Engineer: The starting design is a 75-residue minibinder: MKETKEEVIKQIRRALRRLERIAEFIYFLQKAISESDNEKGSSYFKLLKKMIKDYKKAVKKLKELIAKLKAILKQ

Its target is a DUF402 domain-containing protein from Clostridium: MKRKFIDRSSWSRVDKSTSKTIYIENDEFKGYVYYILCEKVNSCLEVDMQGKKVHLLDDGYKWLQILPLDKRYSITTMINDKDEIVQWYFDITKKNGIDEEGKVYYDDMYLDVVALPSSEIILLDEDELEEALENSLISKEDYDLAYSDAKEIISGLASNVENLKILTTKFLKEVTVK

The predicted pose of the binder on its target:
């Protein structure tokens, strides 16, 4: 597993940005929401997802990361300069938290699920998870749990694009209004 | 330099584990499609097609590795 941090204010691809982190605790959600508006990008990001090219970062793009403290996933939504959702990216995580220095982190388990506005679902980075098991970086139990978590996301959140849009709009409003 | 017997056996174990995962995923997706409405079924269908393609690729890789091991054992 790899410990990652939600803050992207020092992102090498982005020359100018505005970002905000908020903490939300209510009956429905306990966790962090991170928002970044990438005003000036020096290195665009485009990925090939199994034959589909997806443009993820350019001038005016926004990334919204929803990090529930009590779940084993994170959701990052990429939004273009016309406020259209490009994709939802689910990191499978072992633990989401805040460290002693107040930095919000997630322990990435290599395996990722992507949901597209077209309703297409994509499973990514199985090779990385396999390599981690072979190199004893994770246990067999962790390996099996990552696949179980991916199945849960695929049959749940990732399978309902309209609910994902509603969820995105709610959190985007909370982080940008406050 | 040629791969060692141990390296090829490790790759065979990896290929077998991958086939098991893909087969479980295919079964999961087929069940999810049978229990879904048409819109959710469409979401799963593209992933199912990808998994079937990956399964065929993994079988081909396993056959190549078995042939490689056989060649090593005949030396």
């Amino acid at each position: 597993m790899k410990r990652k941090f939600i803050d992207r204010s020092s992102w090498s691809r982005v020359d100018k940005s505005t970002s905000k982190t908020i903490y939300i605790e209510n009956d429905e959600f306990k966790g962090y929401v991170y928002y970044i508006l990438c005003e000036k990008v020096n290195s665009c990001l485009e990925v090939d997802m199994q034959g589909k090219k997806v443009h993820l970062l350019d001038d005016g793009y926004k990334w919204l990361q929803i990090l529930p403290l009590d779940k084993r996933y994170s959701i990052t939504t990429m939004i273009n300069d016309k406020d259209e959702i490009v994709q939802w990216y689910f990191d499978i995580t072992k633990k989401n938290g805040i460290d002693e220095e107040g930095k919000v982190y997630y322990d990435d388990m290599y395996l990722d699920v992507v949901a597209l506005p077209s309703s297409e679902i994509i499973l990514l980075d199985e090779d990385e998870l396999e390599e981690a098991l072979e190199n004893s970086l994770i246990s067999k139990e962790d390996y099996d749990l990552a696949y179980s978590d991916a199945k849960e996301i695929i049959s749940g959140l990732a399978s309902n694009v309209e609910n994902l849009k509603i969820l995105t709009t709610k959190f985007l409003k909370e982080v940008t209004v406050k | 330099m040629k791969e060692t017997k141990e390296e090829v056996i490790k790759q065979i174990r990896r290929a077998l584990r991958r086939l098991e995962r893909i087969a479980e995923f295919i079964y999961f997706l087929q069940k999810a499609i049978s229990e879904s409405d048409n819109e959710k079924g469409s979401s799963y269908f593209k992933l199912l097609k990808k998994m079937i393609k990956d399964y065929k690729k993994a079988v081909k890789k396993l056959k190549e590795l078995i042939a490689k091991l056989k060649a090593i054992l005949k030396q």

How does the binder sit?

Analyst: All structures and binding effects here are computed predictions, not measurements. Two binder helices meet the target. Helix 1 pairs R14, R17 and R18 with an acidic target stretch from E126 to E134. Its F25 and F28 join Y44 and L47 of helix 2 around target I154.

Engineer: What does the substitution K40R do in helix 2?

Analyst: It is predicted to be tolerated, without gain. Lysine grazes target S159, while arginine hydrogen-bonds to it and to the S155 backbone. The starting design remains the running best.

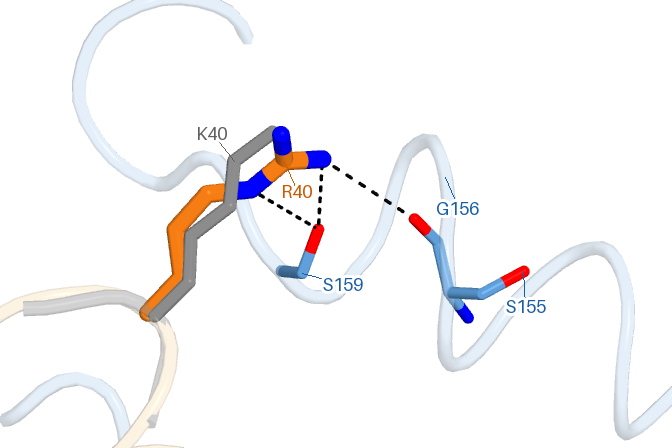
K40R near target S155, G156 and S159, with the old side chain gray, the new one orange and target residues blue. Here and below, any dashes link polar atoms that lie close in one sampled model; a bond that most other predictions lack is treated as absent in the text.

Engineer: And R17N in helix 1?

Analyst: It is predicted to diminish binding. Arginine forms salt bridges with target E130 and E134 and rests against L133 and Y143. Asparagine holds no steady contact, probably because it is too short.

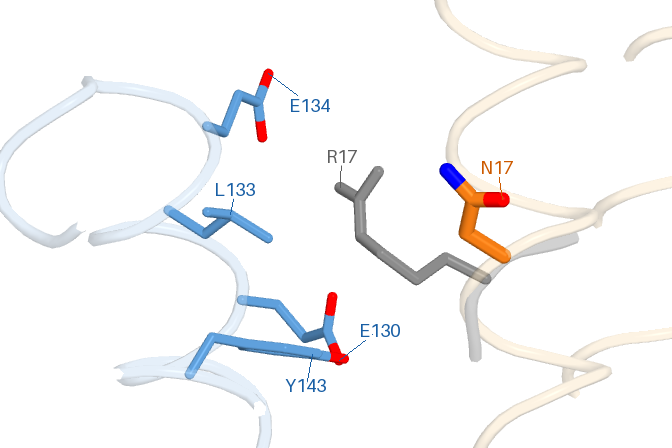
R17N beside target E130, L133, E134 and Y143.

Engineer: What about R21M, one turn along?

Analyst: It is predicted to boost binding and becomes the running best. Arginine pairs with target D144 and touches Y143 and Y147, but lies near positively charged K140. Methionine keeps the Y147 contact, plausibly preserving packing while relieving repulsion. Binder K50 also gains a salt bridge to target E126.

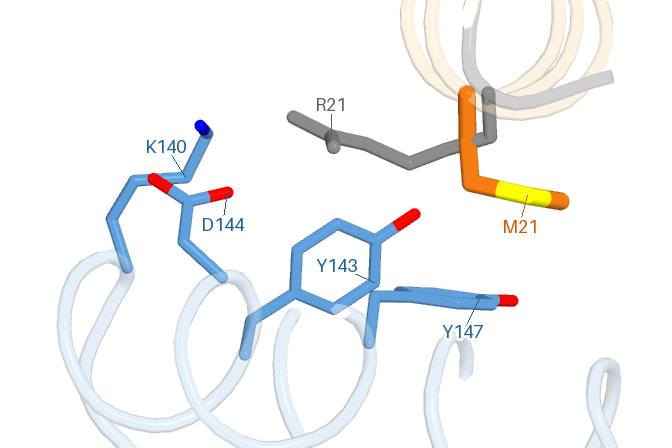
R21M among target K140, Y143, D144 and Y147.

Engineer: With M21 carried forward, how does K10R/R18Y/K40R fare?

Analyst: It is inferior by the score. Binder R10 adds a salt bridge to target E134, Y18 is as marginal a contact as the arginine it replaces, and R40 loosens the contact with target S159. This round cannot assign blame among them.

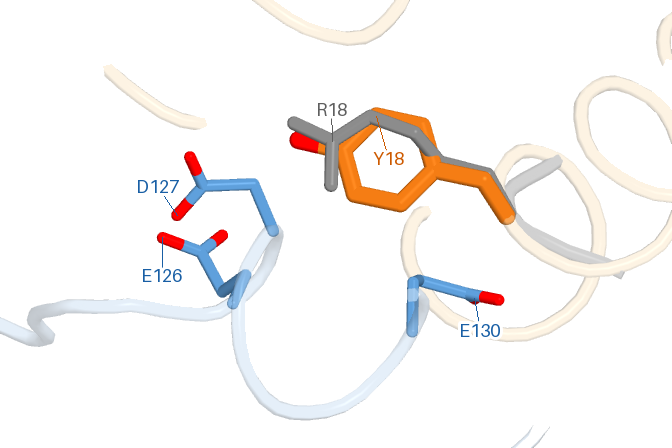
R18Y near target E126, D127 and E130.

Engineer: And R18Y alone?

Analyst: It is predicted to be severely damaging. Both side chains only brush target E126, but arginine's charge may suit these acidic surroundings even without a firm contact. Binder F28 also loses target I154, and binder K46 its salt bridge to target E120.

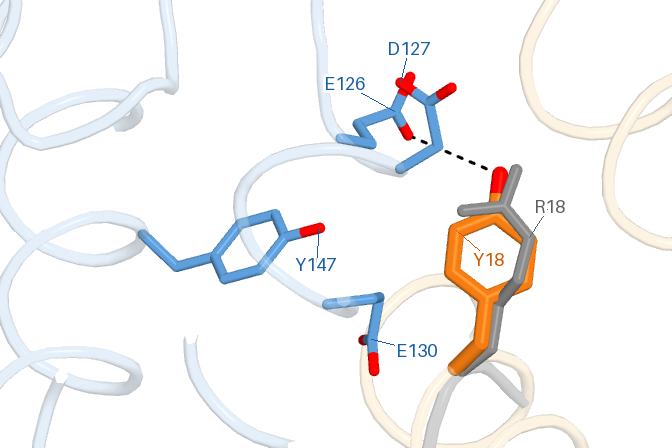
R18Y with target E126, D127, E130 and Y147.

Engineer: What happens with E39K in helix 2?

Analyst: The charge reversal is predicted to be neutral and is not kept. Neither side chain engages the target steadily, which probably explains the indifference.

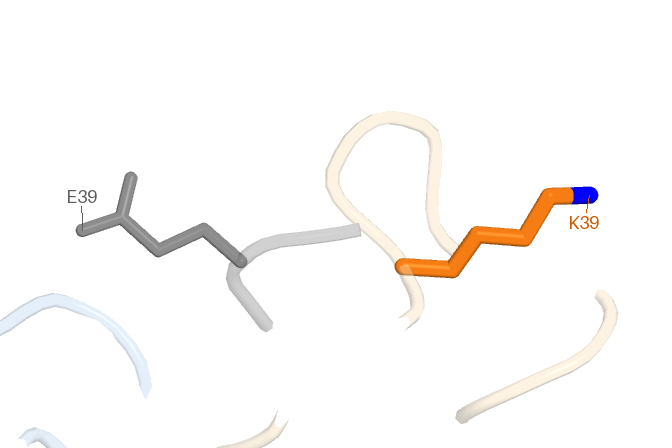
E39K, with the old binder laid onto the new pose and no target residue close enough to draw.

Engineer: How about D54S, farther along that helix?

Analyst: It is far inferior by the score. Aspartate sits near the like charge of target E126, and serine has no steady partner. Removing an apparent repulsion might be expected to help, so the contacts do not explain this result.

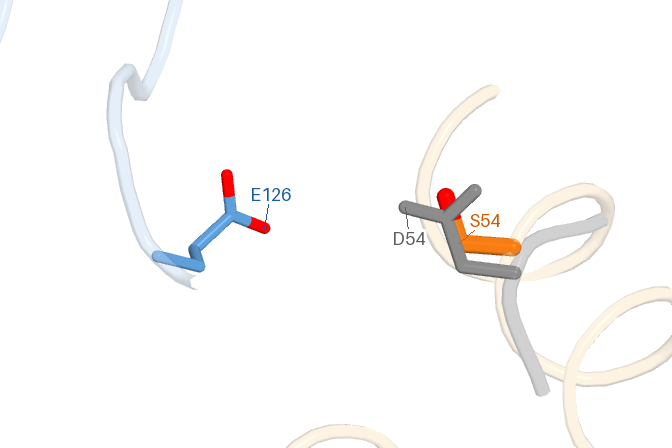
D54S near target E126.

Engineer: What of R14F/Y44W/L47R?

Analyst: Together they are predicted to diminish binding sharply, and the variant cannot be placed reliably. In the running best, R14 pairs with target E134, while Y44 and L47 cover target I154. Lost pairing, extra bulk or a charge in the hydrophobic patch could each contribute.

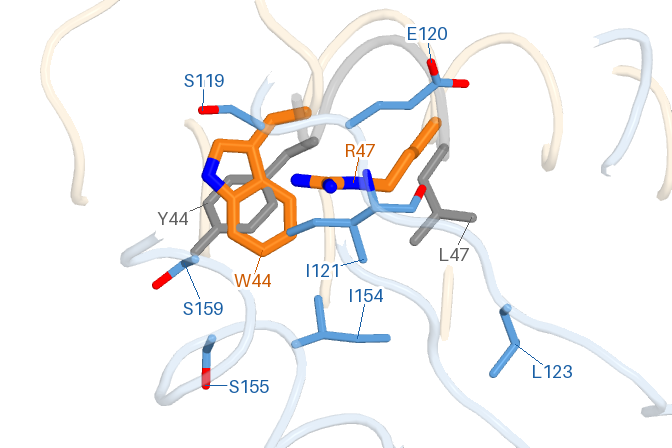
Y44W/L47R laid onto the earlier pose, with target S119, E120, I121, L123, I154, S155 and S159.

Engineer: And R14I/F25S/D54N?

Analyst: This set is predicted to be highly damaging, again leaving the pose uncertain. Binder F25 normally lies against target L123, Y147, K151 and I154, a surface that small, polar serine is unlikely to cover. The charges at binder positions 14 and 54 disappear too, so the cause is unresolved.

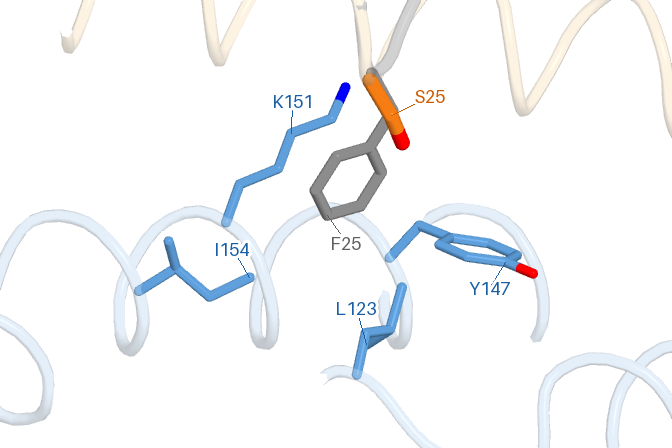
F25S laid onto the earlier pose, with target L123, Y147, K151 and I154.

Engineer: What does E24K do in helix 1?

Analyst: Predicted binding is greatly diminished. Glutamate only skims target K151, but lysine would put two positive charges together. Repulsion is a reasonable inference, though no dependable pose supports it.

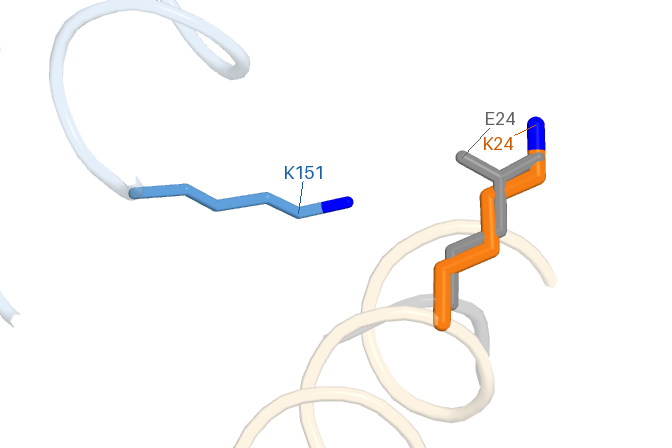
E24K beside target K151.

Engineer: How does R14A/R17Q/E24D compare?

Analyst: It is predicted to be tolerated, leaving the running best unchanged. The arginines' salt bridges to target E134 and E130 give way to simple packing, alanine against E134 and glutamine against K140. Meanwhile binder D24 pairs with target K151 and binder R18 with target E130, which may compensate.

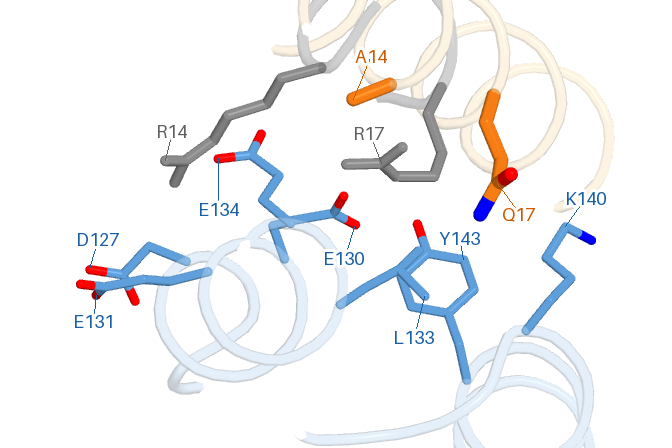
R14A/R17Q with target D127, E130, E131, L133, E134, K140 and Y143.

Engineer: And R17F/F28W/M51R?

Analyst: By the score, that combination is inferior. Binder F17 lies against target L133, K140 and Y143 but gives up the E130 salt bridge, while W28 keeps phenylalanine's partners. Binder R51 gains a bridge to target E126. Elsewhere, binder F25 loses target I154 and binder K46 loses target E120, so the losses may outweigh the gains.

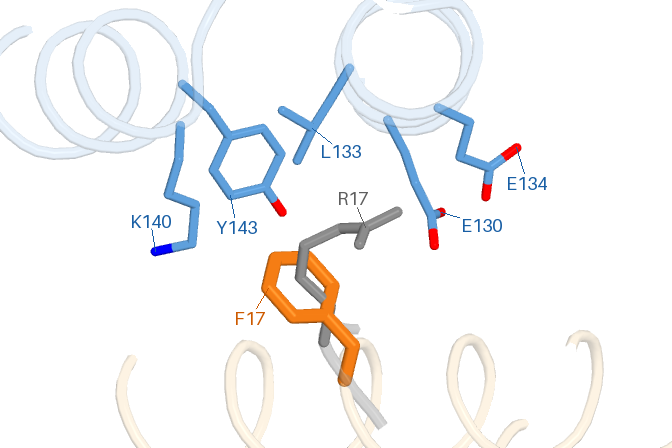
R17F among target E130, L133, E134, K140 and Y143.

Engineer: What comes of R18L/M21E/K50R?

Analyst: It is predicted to be very damaging. Leucine removes a positive charge beside the acidic stretch, and glutamate brings a negative one near target D144. Binder R50 hydrogen-bonds to target Q50 but lacks lysine's bridge to E126. All three plausibly worsen the charge match.

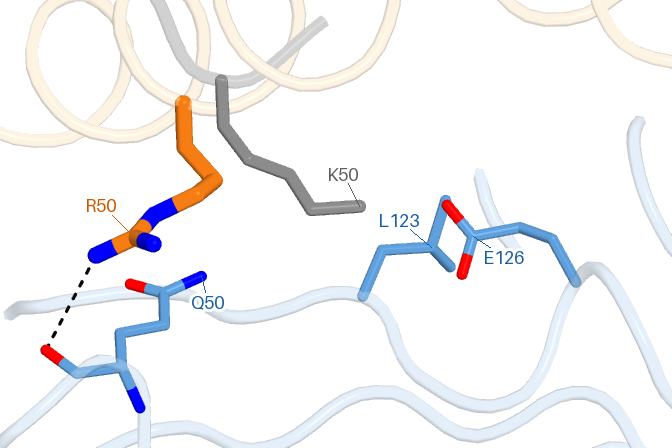
K50R near target Q50, L123 and E126.

Engineer: What about L47F in helix 2?

Analyst: It comes out far inferior by the score. Phenylalanine keeps leucine's contact with target I154 and adds L123, while binder K50 loses its bridge to target E126. The larger ring may disturb the fit, although the contacts hardly explain so large a drop.

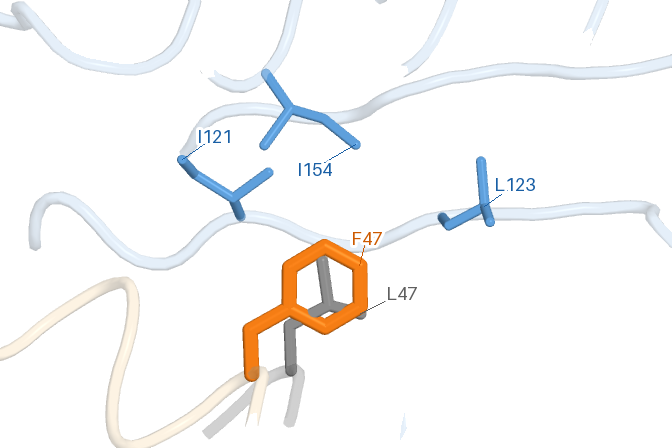
L47F with target I121, L123 and I154.

Engineer: And E39Q?

Analyst: It is predicted to be tolerated and is not carried forward. Like glutamate and lysine at this position, glutamine finds no lasting target partner.

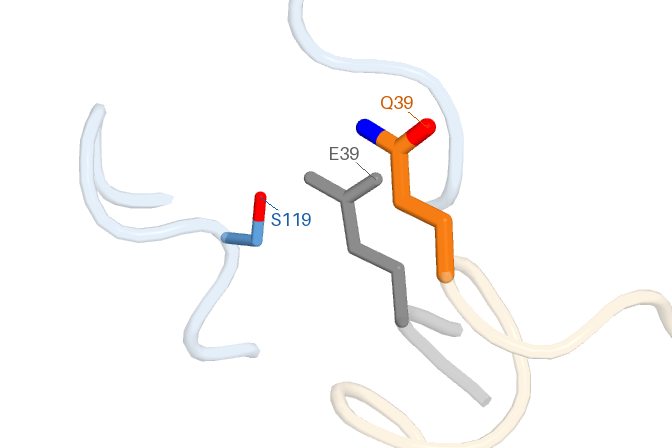
E39Q near target S119.

Engineer: How does F28V/K46E/K50R do?

Analyst: This round is predicted to diminish binding substantially. The smaller valine keeps target K151 but loses I154 and S155. Binder positions 46 and 50 lose their bridges to target E120 and E126, and binder S43 loses its hydrogen bond to the target S119 backbone. No single substitution is isolated.

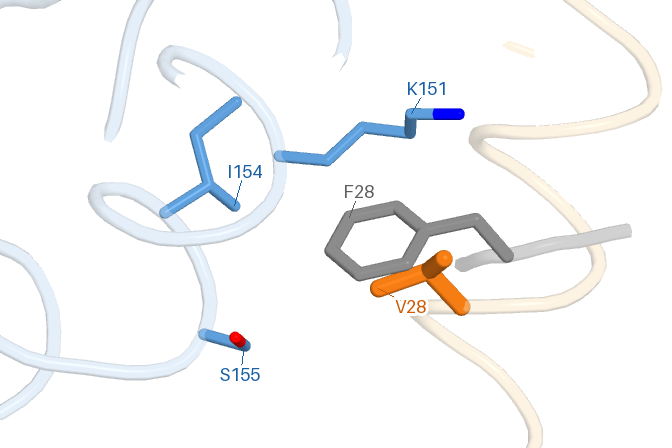
F28V beside target K151, I154 and S155.

Engineer: And Y44M/K46D/M51R?

Analyst: The set is predicted to be advantageous and becomes the running best. Flexible M44 keeps tyrosine's contacts with target I154 and S155 while releasing I121 and S159. Binder D46 gives up the bridge to target E120. Binder R51 turns a glancing contact with target E126 into a salt bridge as binder K50 lets go of it, and binder K40 gains a hydrogen bond to the target S155 backbone. Arginine may suit that acidic edge, but M51R also appears in a losing set, so the credit belongs to the combination.

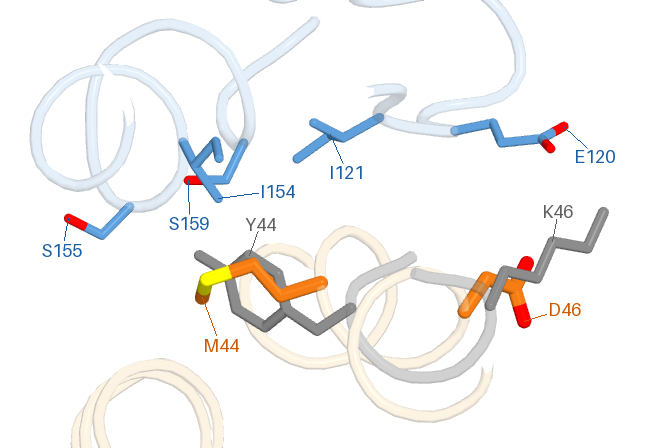
Y44M/K46D with target E120, I121, I154, S155 and S159.

Engineer: Which design is best overall?

Analyst: The one carrying R21M/Y44M/K46D/M51R, which is far superior to the start by the score and has a confidently predicted interface: MKETKEEVIKQIRRALRRLEMIAEFIYFLQKAISESDNEKGSSMFDLLKKRIKDYKKAVKKLKELIAKLKAILKQ

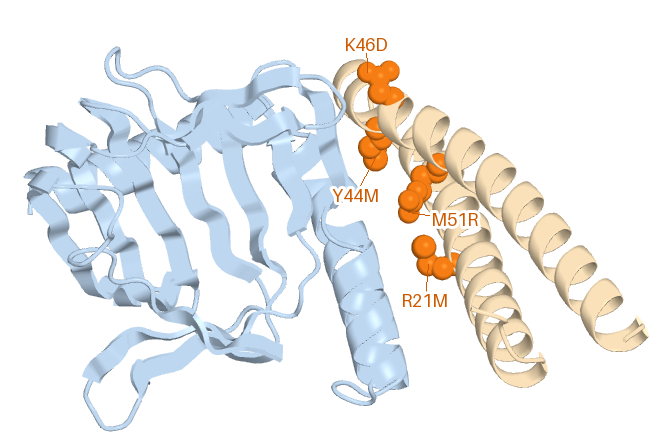
The whole final complex, with the target pale blue, the binder pale orange and side chains changed from the start as orange spheres.

Engineer: What does this target want from a binder?

Analyst: The predictions favor a hydrophobic center over target L123, Y147 and I154, made of binder F25, F28, L47 and methionines at 21 and 44. Only R21M shows a benefit in isolation. Beside that center, they favor positive side chains at binder 14, 17, 18 and 51, facing target E126, E130 and E134, although R14 and R17 can be replaced in a variant where other salt bridges form. Binder K40 and S43 add hydrogen bonds to the target backbone, and position 39 accepts both replacements tried.

They also favor keeping an acid at binder 24, opposite target K151, and aspartate at binder 54, for unclear reasons. The clearest things to avoid in the binder are asparagine at 17, tyrosine at 18, lysine at 24, phenylalanine at 47 and serine at 54. An added contact alone is no guarantee of better predicted binding.